Side-chain changes in a nanobody designed against an HTH luxR-type domain-containing protein

The target was an HTH luxR-type domain-containing protein: MELVKHSEHDEALANTIKALATVELPRQFSALVRGLAAFDNLIIIAYHGEHRPTVLYREFTDPVVYLPMDNQYLGGAYLLDPFYHEHLKGDVRGVRRLMDVAPDHFRRTHYYNNYYKQTTLLDEVAVFATITNNITLTACFGRDRSSGSSFGKREIQALRRHEMSLSALLETHWRDYRCQDAAGASSEPLEKRLREALEQEHGIRLSPRQAEVALFILRGHSSLAIGLHLEVSTQTVKVFRRQLYAKCNISSQAELFALLMPLFARLTAHG

The starting nanobody, numbered sequentially along its chain, was: DVQLQASGGGSVQAGGSLRLSCVASQNVFEYGDTGWYRQVPGSQRERVALIFGDHSTYAGSVEGRFTISRDNAKNSIYLQMNNLKPEDSAVYYCRAVTFLDYWGQGTQVTVSS

Backbone model:
């Protein structure tokens, strides 16, 4: 059984290598990974700095998982995805499990409880690869309501044992990829563009620090975690949160989400 | 290299219909996300419709009026546009995303009131 399993993996790897730089690669890559872990869905996404991501491939058992992709996720919700933040670190590769890299209050966020729950995803693992010009590829494998269970420890370990070869396949296949969608998009930092849009559309003037805190809150960071990121005390962060909410005339993260998400949609639109 | 040739644009009165076609030099539409985008001069390019697998998604502004389809035997995708409105006037581009990002040259659609 062990010898047959290793032979099957080696054969699947060979088939994937032969499919490099052809339209067949994603299907062969999917088959290779199915020998390591069971999954209900796969989506391969290219991230380009802070610009709207591009979907390179998707496969699924239940289409519900990707119904909110094109209007909600690509329309701005990706800015709140922990995998997007892994991309922003630069030069990422290997396997990441979503909840292992998620901020400490991620499950309390409006993003998690609204957008993410619409997908019916229960667990997500991504293979990361970095190519030139700040482009990150993520092959996200999901367990959704189709199977009704999360990845097991053996499955995660199997993926991690092969993570460098899995990342190398993605990097090699897409090494010449350049996203035409991002052409003409603004290079200004997102927080600056957000501050300007808030002032123009709502008459709300946030400081750079307040805009930064707003993004951390929406992403699911606790006041303690925000303090560590900003090198200030937790008490100072609580003051920043109160001032932010007072300026926006809101009292909850759900209201902050409702205020900022329409702006994200416009700020990340392709152009 | 893959080339996408978009066609079928033209001038039509509001309420009319047009059918756009996009032919690829190779079989790229079967394997990845494919679809139609549009751009008005001075504006950002926007998604109109996508096919992935046997499923389609649409921008809210065109849902119910536009239908995307694919014919893999002809290496082609189509956009049936019904009940056209002046705000649908734009250059329409087809796109195929596989291991490279392929765009057609565009076809002009003009809807007069």
């Amino acid at each position: 059984m062990e010898l047959v399993k290793h032979s099957e993996h080696d054969e699947a790897l060979a088939n994937t290598i032969k499919a490099l730089a052809t339209v067949e690669l994603p299907r062969q890559f999917s088959a290779l990974v199915r020998g390591l872990a069971a999954f209900d869905n796969l989506i391969i996404i290219a991230y380009h700095g802070e610009h709207r991501p591009t979907v390179l491939y998707r496969e699924f058992t239940d289409p519900v998982v990707y119904l909110p992709m094109d209007n909600q996720y690509l329309g701005g919700a990706y800015l709140l995805d922990p995998f997007y933040h892994e991309h922003l670190k630069g030069d990422v590769r290997g396997v990441r499990r979503l909840m292992d890299v998620a901020p400490d209050h991620f499950r309390r966020t409006h993003y998690y409880n609204n957008y993410y729950k619409q997908t019916t995803l229960l667990d997500e693992v991504a293979v990361f690869a970095t190519i030139t010009n700040n482009i990150t590829l993520t092959a996200c494998f999901g367990r959704d309501r189709s199977s009704g269970s999360s990845f097991g420890k053996r499955e995660i370990q199997a993926l991690r044992r092969h993570e460098m070869s899995l990342s190398a396949l993605l990097e090699t296949h897409w090494r010449d990829y350049r996203c035409q969608d991002a052409a003409g998009a603004s290079s200004e930092p997102l927080e600056k563009r957000l501050r300007e849009a808030l002032e123009q559309e709502h008459g709300i003037r946030l400081s750079p620090r307040q805009a930064e805190v707003a993004l951390f809150i929406l992403r699911g960071h606790s006041s303690l975690a925000i303090g560590l990121h900003l090198e200030v005390s937790t008490q100072t962060v609580k003051v920043f949160r109160r001032q932010l909410y007072a300026k926006c005339n809101i009292s909850s993260q759900a209201e902050l989400f409702a205020l900022l998400m329409p702006l994200f949609a416009r700020l990340t639109a392709h152009g | 290299d893959v080339q996408l040739q978009a066609s079928g644009g033209g001038s039509v009165q509001a309420g009319g219909s047009l059918r756009l076609s996009c032919v690829a030099s190779q079989n790229v539409f079967e394997y990845g996300d494919t679809g139609w985008y549009r751009q008005v001069p001075g504006s950002q390019r926007e998604r109109v419709a996508l096919i992935f697998g046997d499923h389609s998604t649409y921008a809210g502004s065109v849902e119910g009026r536009f239908t995307i389809s694919r014919d893999n035997a002809k290496n082609s995708i189509y956009l049936q546009m019904n009940n056209l409105k002046p705000e649908d006037s734009a250059v329409y581009y087809c796109r195929a995303v596989t291991f490279l990002d392929y765009w057609g040259q565009g076809t002009q659609v003009t809807v007069s009131s």

All structures and effects described here are predictions from a structural model, plausible but not verified by measurement.

The first mutant combined Tyr31Val in CDR1 with Phe52Leu in CDR2, and its predicted affinity was much lower than that of the starting template. Tyr31 had rested against target Val23 and hydrogen-bonded to Glu24, while Phe52 had lain against target Arg58 and Phe60. With both rings replaced by smaller aliphatic groups, no reliable binding mode emerged, and either change could have been responsible.

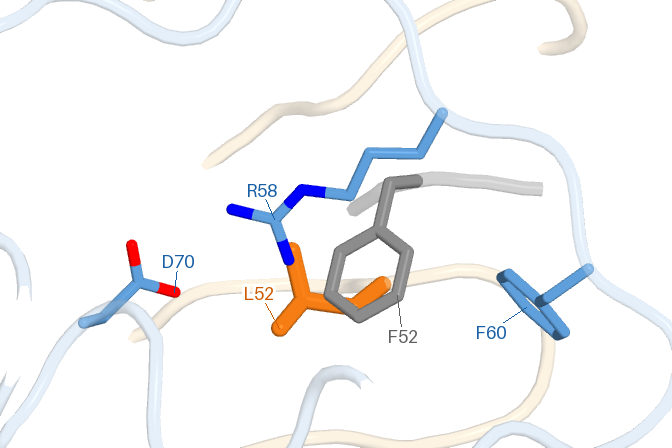
Phe52Leu beside target Arg58, Phe60 and Asp70, with the old side chain gray, the new one orange and target residues blue. In every panel, a dashed line is a polar contact in that particular model; only those that persist from model to model count as bonds in the text.

Phe52Tyr alone left predicted binding essentially unchanged. Tyrosine met target Arg58 and Phe60 as phenylalanine had, suggesting that the ring did the work and the hydroxyl added little. The template kept Phe52.

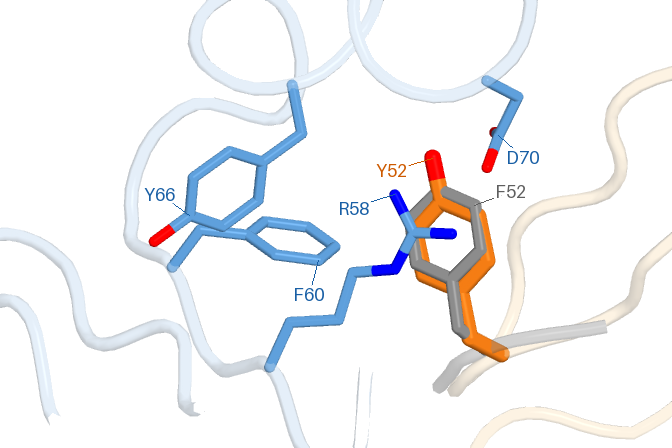
Phe52Tyr with target Arg58, Phe60, Tyr66 and Asp70.

Phe52Lys was computed to be strongly unfavorable. The complex could not be modelled with confidence, but removing the ring and bringing a positive charge toward target Arg58 offered a plausible explanation.

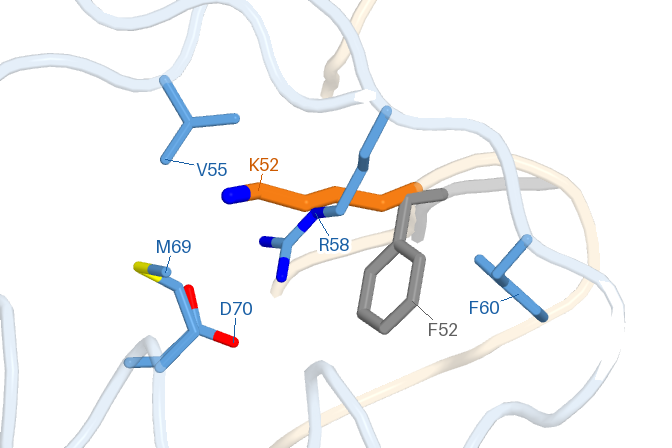
Phe52Lys, laid onto the template's pose, with target Val55, Arg58, Phe60, Met69 and Asp70.

Pairing Tyr31Trp with Asp101Gly in CDR3 reduced predicted binding. Tryptophan still reached target Val23 but exchanged Glu24, and its hydrogen bond, for contact with Arg27. Glycine only grazed target Gln180, whereas aspartate had packed against both Tyr177 and Gln180. Either loss might have mattered, and the pair was discarded.

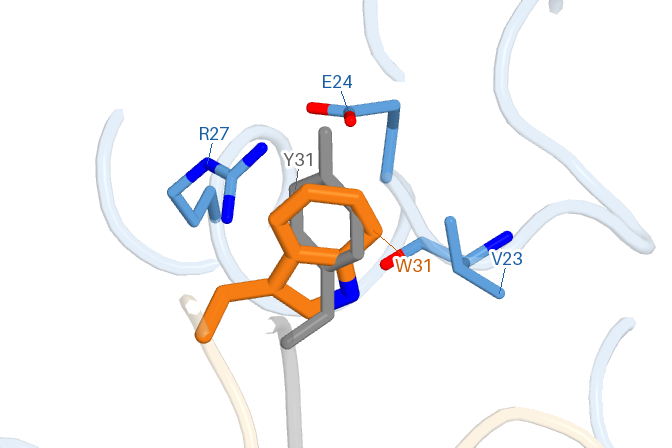
Tyr31Trp with target Val23, Glu24 and Arg27.

His55Tyr in CDR2, together with Thr98Ala in CDR3, improved predicted binding. Tyrosine took over histidine's contacts with target Phe60 and Pro63, where its larger ring may have covered the nonpolar surface better. Alanine only brushed target Val23 and Leu56, without the backbone hydrogen bond that Thr98 had made to Trp174. Framework Gln44 also moved its hydrogen bond from the backbone of target Ala269 to that of Arg266. Neither change could be credited separately, and both entered the template.

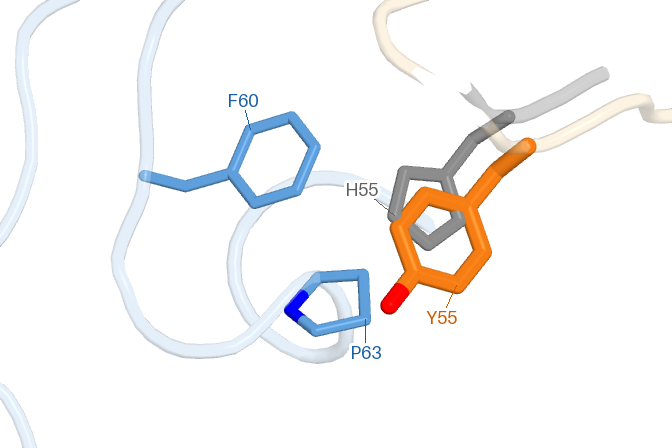
His55Tyr with target Phe60 and Pro63.

With Asp33Glu in CDR1, predicted affinity was lower. Aspartate had formed a salt bridge with target Arg58. Glutamate lost this bridge, making a main-chain hydrogen bond to target Val55 in a shifted pose that also separated binder Phe52 from target Phe60. Although the charge was conserved, the extra methylene apparently did not suit the local geometry.

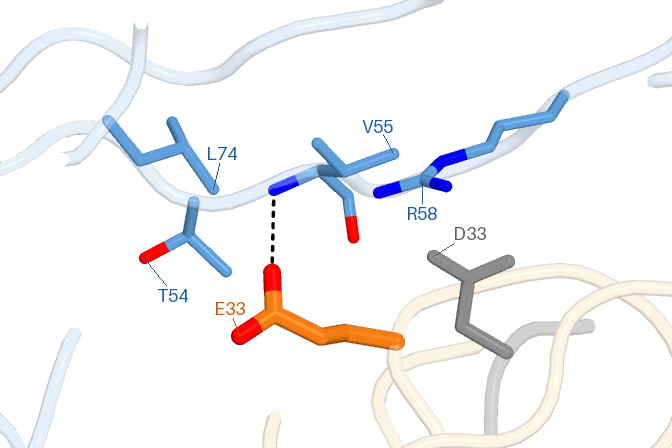
Asp33Glu with target Thr54, Val55, Arg58 and Leu74.

The CDR3 double mutant Val97Glu and Asp101Asn showed greatly reduced predicted binding. Val97 had sat against target Leu56, while Asp101 had only skimmed Thr54, Tyr177 and Gln180 in this template. The mutant had no dependable pose. A carboxylate pressed against leucine would be costly to desolvate, although a contribution from Asn101 could not be excluded.

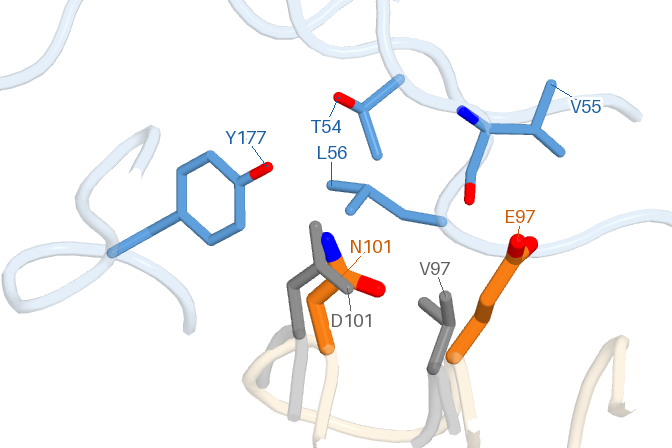
Val97Glu and Asp101Asn with target Thr54, Val55, Leu56 and Tyr177.

Val97Thr was computed to be favorable and was carried into the template. Threonine, branched like valine and similar in size, preserved the packing against target Leu56. Its hydroxyl may have suited a partly polar setting, but it made no identified hydrogen bond to the target, and binder Gln44 lost its bond to target Arg266. The contacts therefore did not explain the gain.

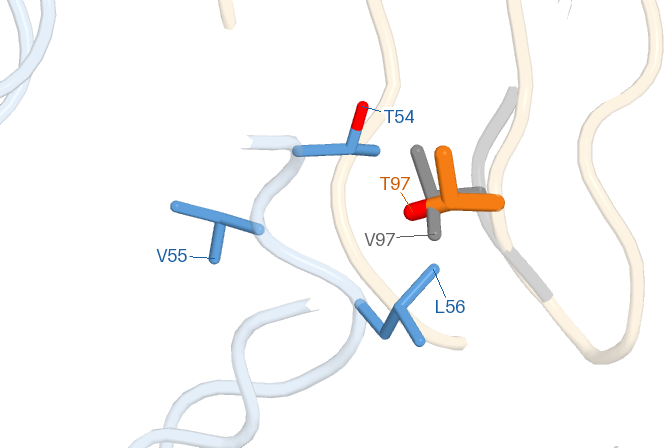
Val97Thr with target Thr54, Val55 and Leu56.

Predicted affinity was far lower for Arg95His, at the base of CDR3. Arginine had made only glancing contact with target Thr54 in the template, though it had formed a salt bridge with Asp181 in the starting design. Histidine found no persistent partner, and framework Trp103 lost its contact with target Gln180. The penalty exceeded what these contacts suggested, so arginine may have helped through its charge or by supporting the loop.

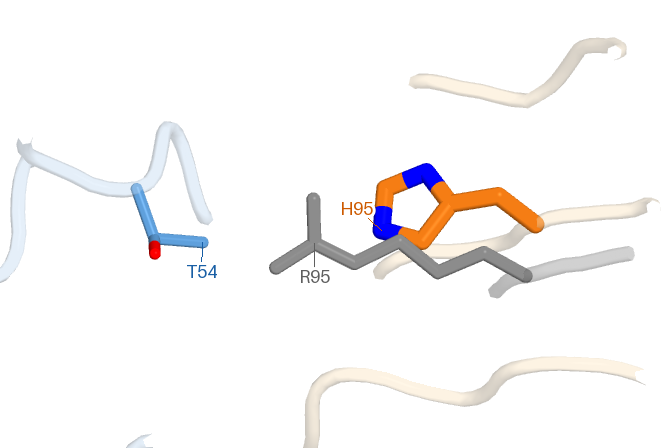
Arg95His with target Thr54.

A mutant carrying Thr57Asp in CDR2 and Phe99Arg in CDR3 was computed to be highly unfavorable. Light contact at binder position 57 moved from target Asp70 to Asn71. Arg99 retained phenylalanine's packing against target Ala21 and His173 and its backbone hydrogen bond to Trp174, but binder Tyr31, Gln44 and Arg47 lost packing elsewhere. A charged group may have been a poor substitute for the ring, though the two changes were not separated.

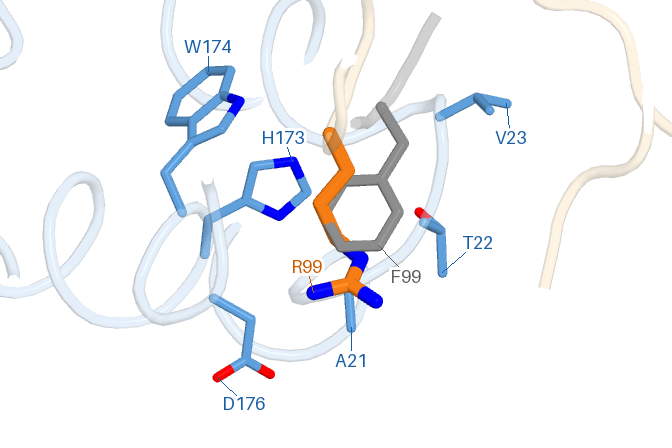
Phe99Arg with target Ala21, Thr22, Val23, His173, Trp174 and Asp176.

Phe52Asn sharply reduced predicted binding. The small amide still touched target Arg58 but no longer reached Phe60, and framework Arg47 lost its packing on target Asp70 and lay near the like-charged Arg58. Together with the tyrosine and lysine results, this suggested that position 52 needed an aromatic ring to span both of its partners.

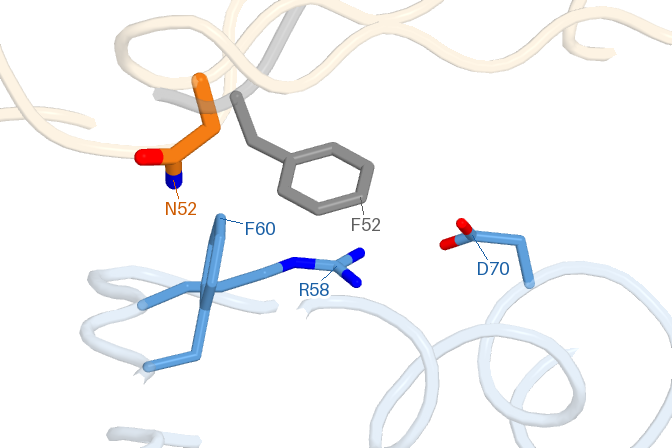
Phe52Asn with target Arg58, Phe60 and Asp70.

When Thr57Asp was combined with Ala98Gly, predicted affinity was lower. Threonine had lightly touched target Asp70, and aspartate now placed a second negative charge beside it. Glycine, like alanine, made only marginal contact around target Val23. Charge repulsion or a more flexible CDR3 could each have accounted for the decline.

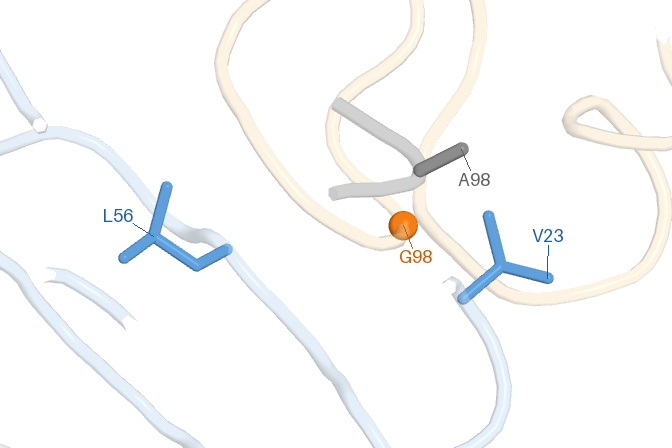
Ala98Gly with target Val23 and Leu56.

Tyr55Ser with Ala98Pro lowered predicted affinity markedly. No credible pose was obtained, so the explanation rested on chemistry. Serine was probably too small to replace tyrosine against target Phe60 and Pro63, while proline may have distorted CDR3 where alanine had sat near target Val23.

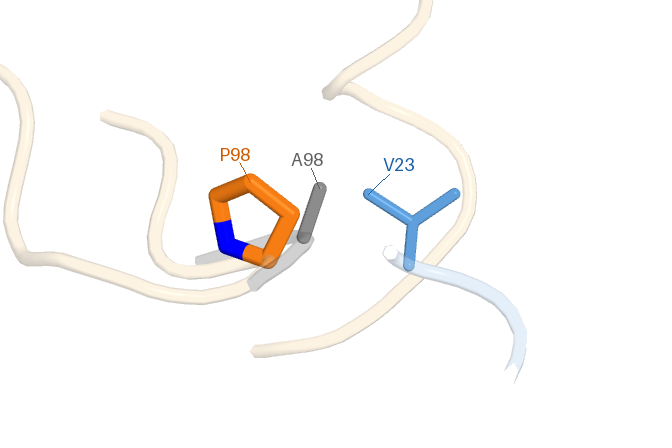
Ala98Pro with target Val23.

For Asp33Glu combined with Ala98Leu, predicted binding was severely reduced, and the nanobody could not be placed reliably. Glutamate alone had already broken the salt bridge to target Arg58 in an earlier template. The greater penalty here hinted that leucine also crowded the space by target Val23, which alanine had only grazed.

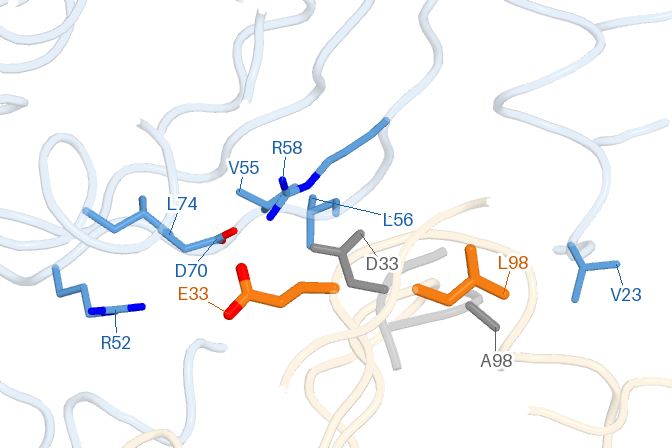
Asp33Glu and Ala98Leu with target Val23, Arg52, Val55, Leu56, Arg58, Asp70 and Leu74.

Asp33Asn gave a much lower predicted affinity. Asparagine kept the packing against target Val55 and removed a like-charge approach to Asp70, but it offered Arg58 only a hydrogen bond in place of the salt bridge. Considered alongside glutamate, this implied that both the charge and the short reach of aspartate mattered.

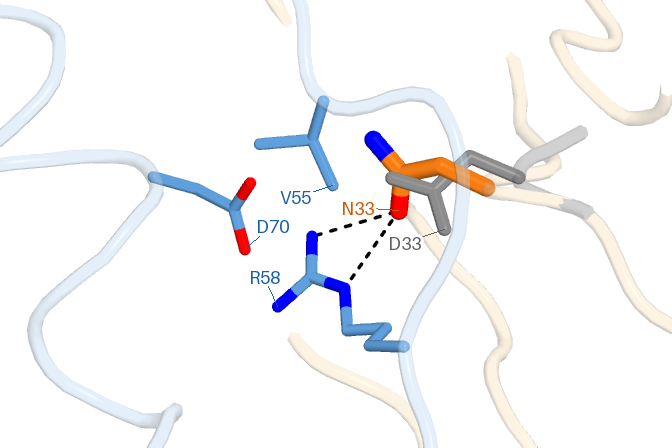
Asp33Asn with target Val55, Arg58 and Asp70.

The best design was thus the template carrying His55Tyr, Val97Thr and Thr98Ala. Its predicted affinity was much higher than that of the starting nanobody, although its interface was modelled with only moderate confidence.

Its sequence was: DVQLQASGGGSVQAGGSLRLSCVASQNVFEYGDTGWYRQVPGSQRERVALIFGDYSTYAGSVEGRFTISRDNAKNSIYLQMNNLKPEDSAVYYCRATAFLDYWGQGTQVTVSS

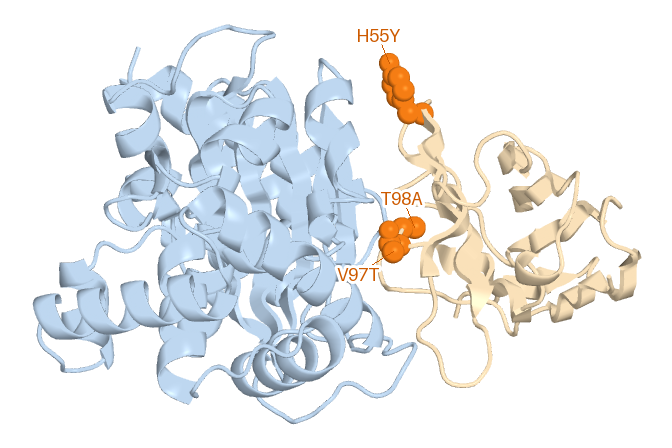
The final complex, with the target pale blue, the nanobody pale orange and the side chains changed from the start shown as orange spheres.

Overall, the predictions favored a binder that engaged target Arg58 and Phe60 through a short acidic residue, Asp33, and an aromatic ring, phenylalanine or tyrosine, at position 52. In CDR3 they favored threonine at 97 against target Leu56 and the retention of Arg95. Evidence from paired changes, which was less direct, supported binder Tyr55 against target Phe60 and Pro63, Tyr31 and a small Ala98 near target Val23, and Phe99 against target Ala21 and His173. The clearest changes to avoid were lengthening or neutralizing Asp33, putting lysine or asparagine at 52, and replacing Arg95 with histidine. More tentatively, the predictions disfavored acidic residues at binder positions 57 and 97, arginine at 99, and glycine, proline or leucine at 98.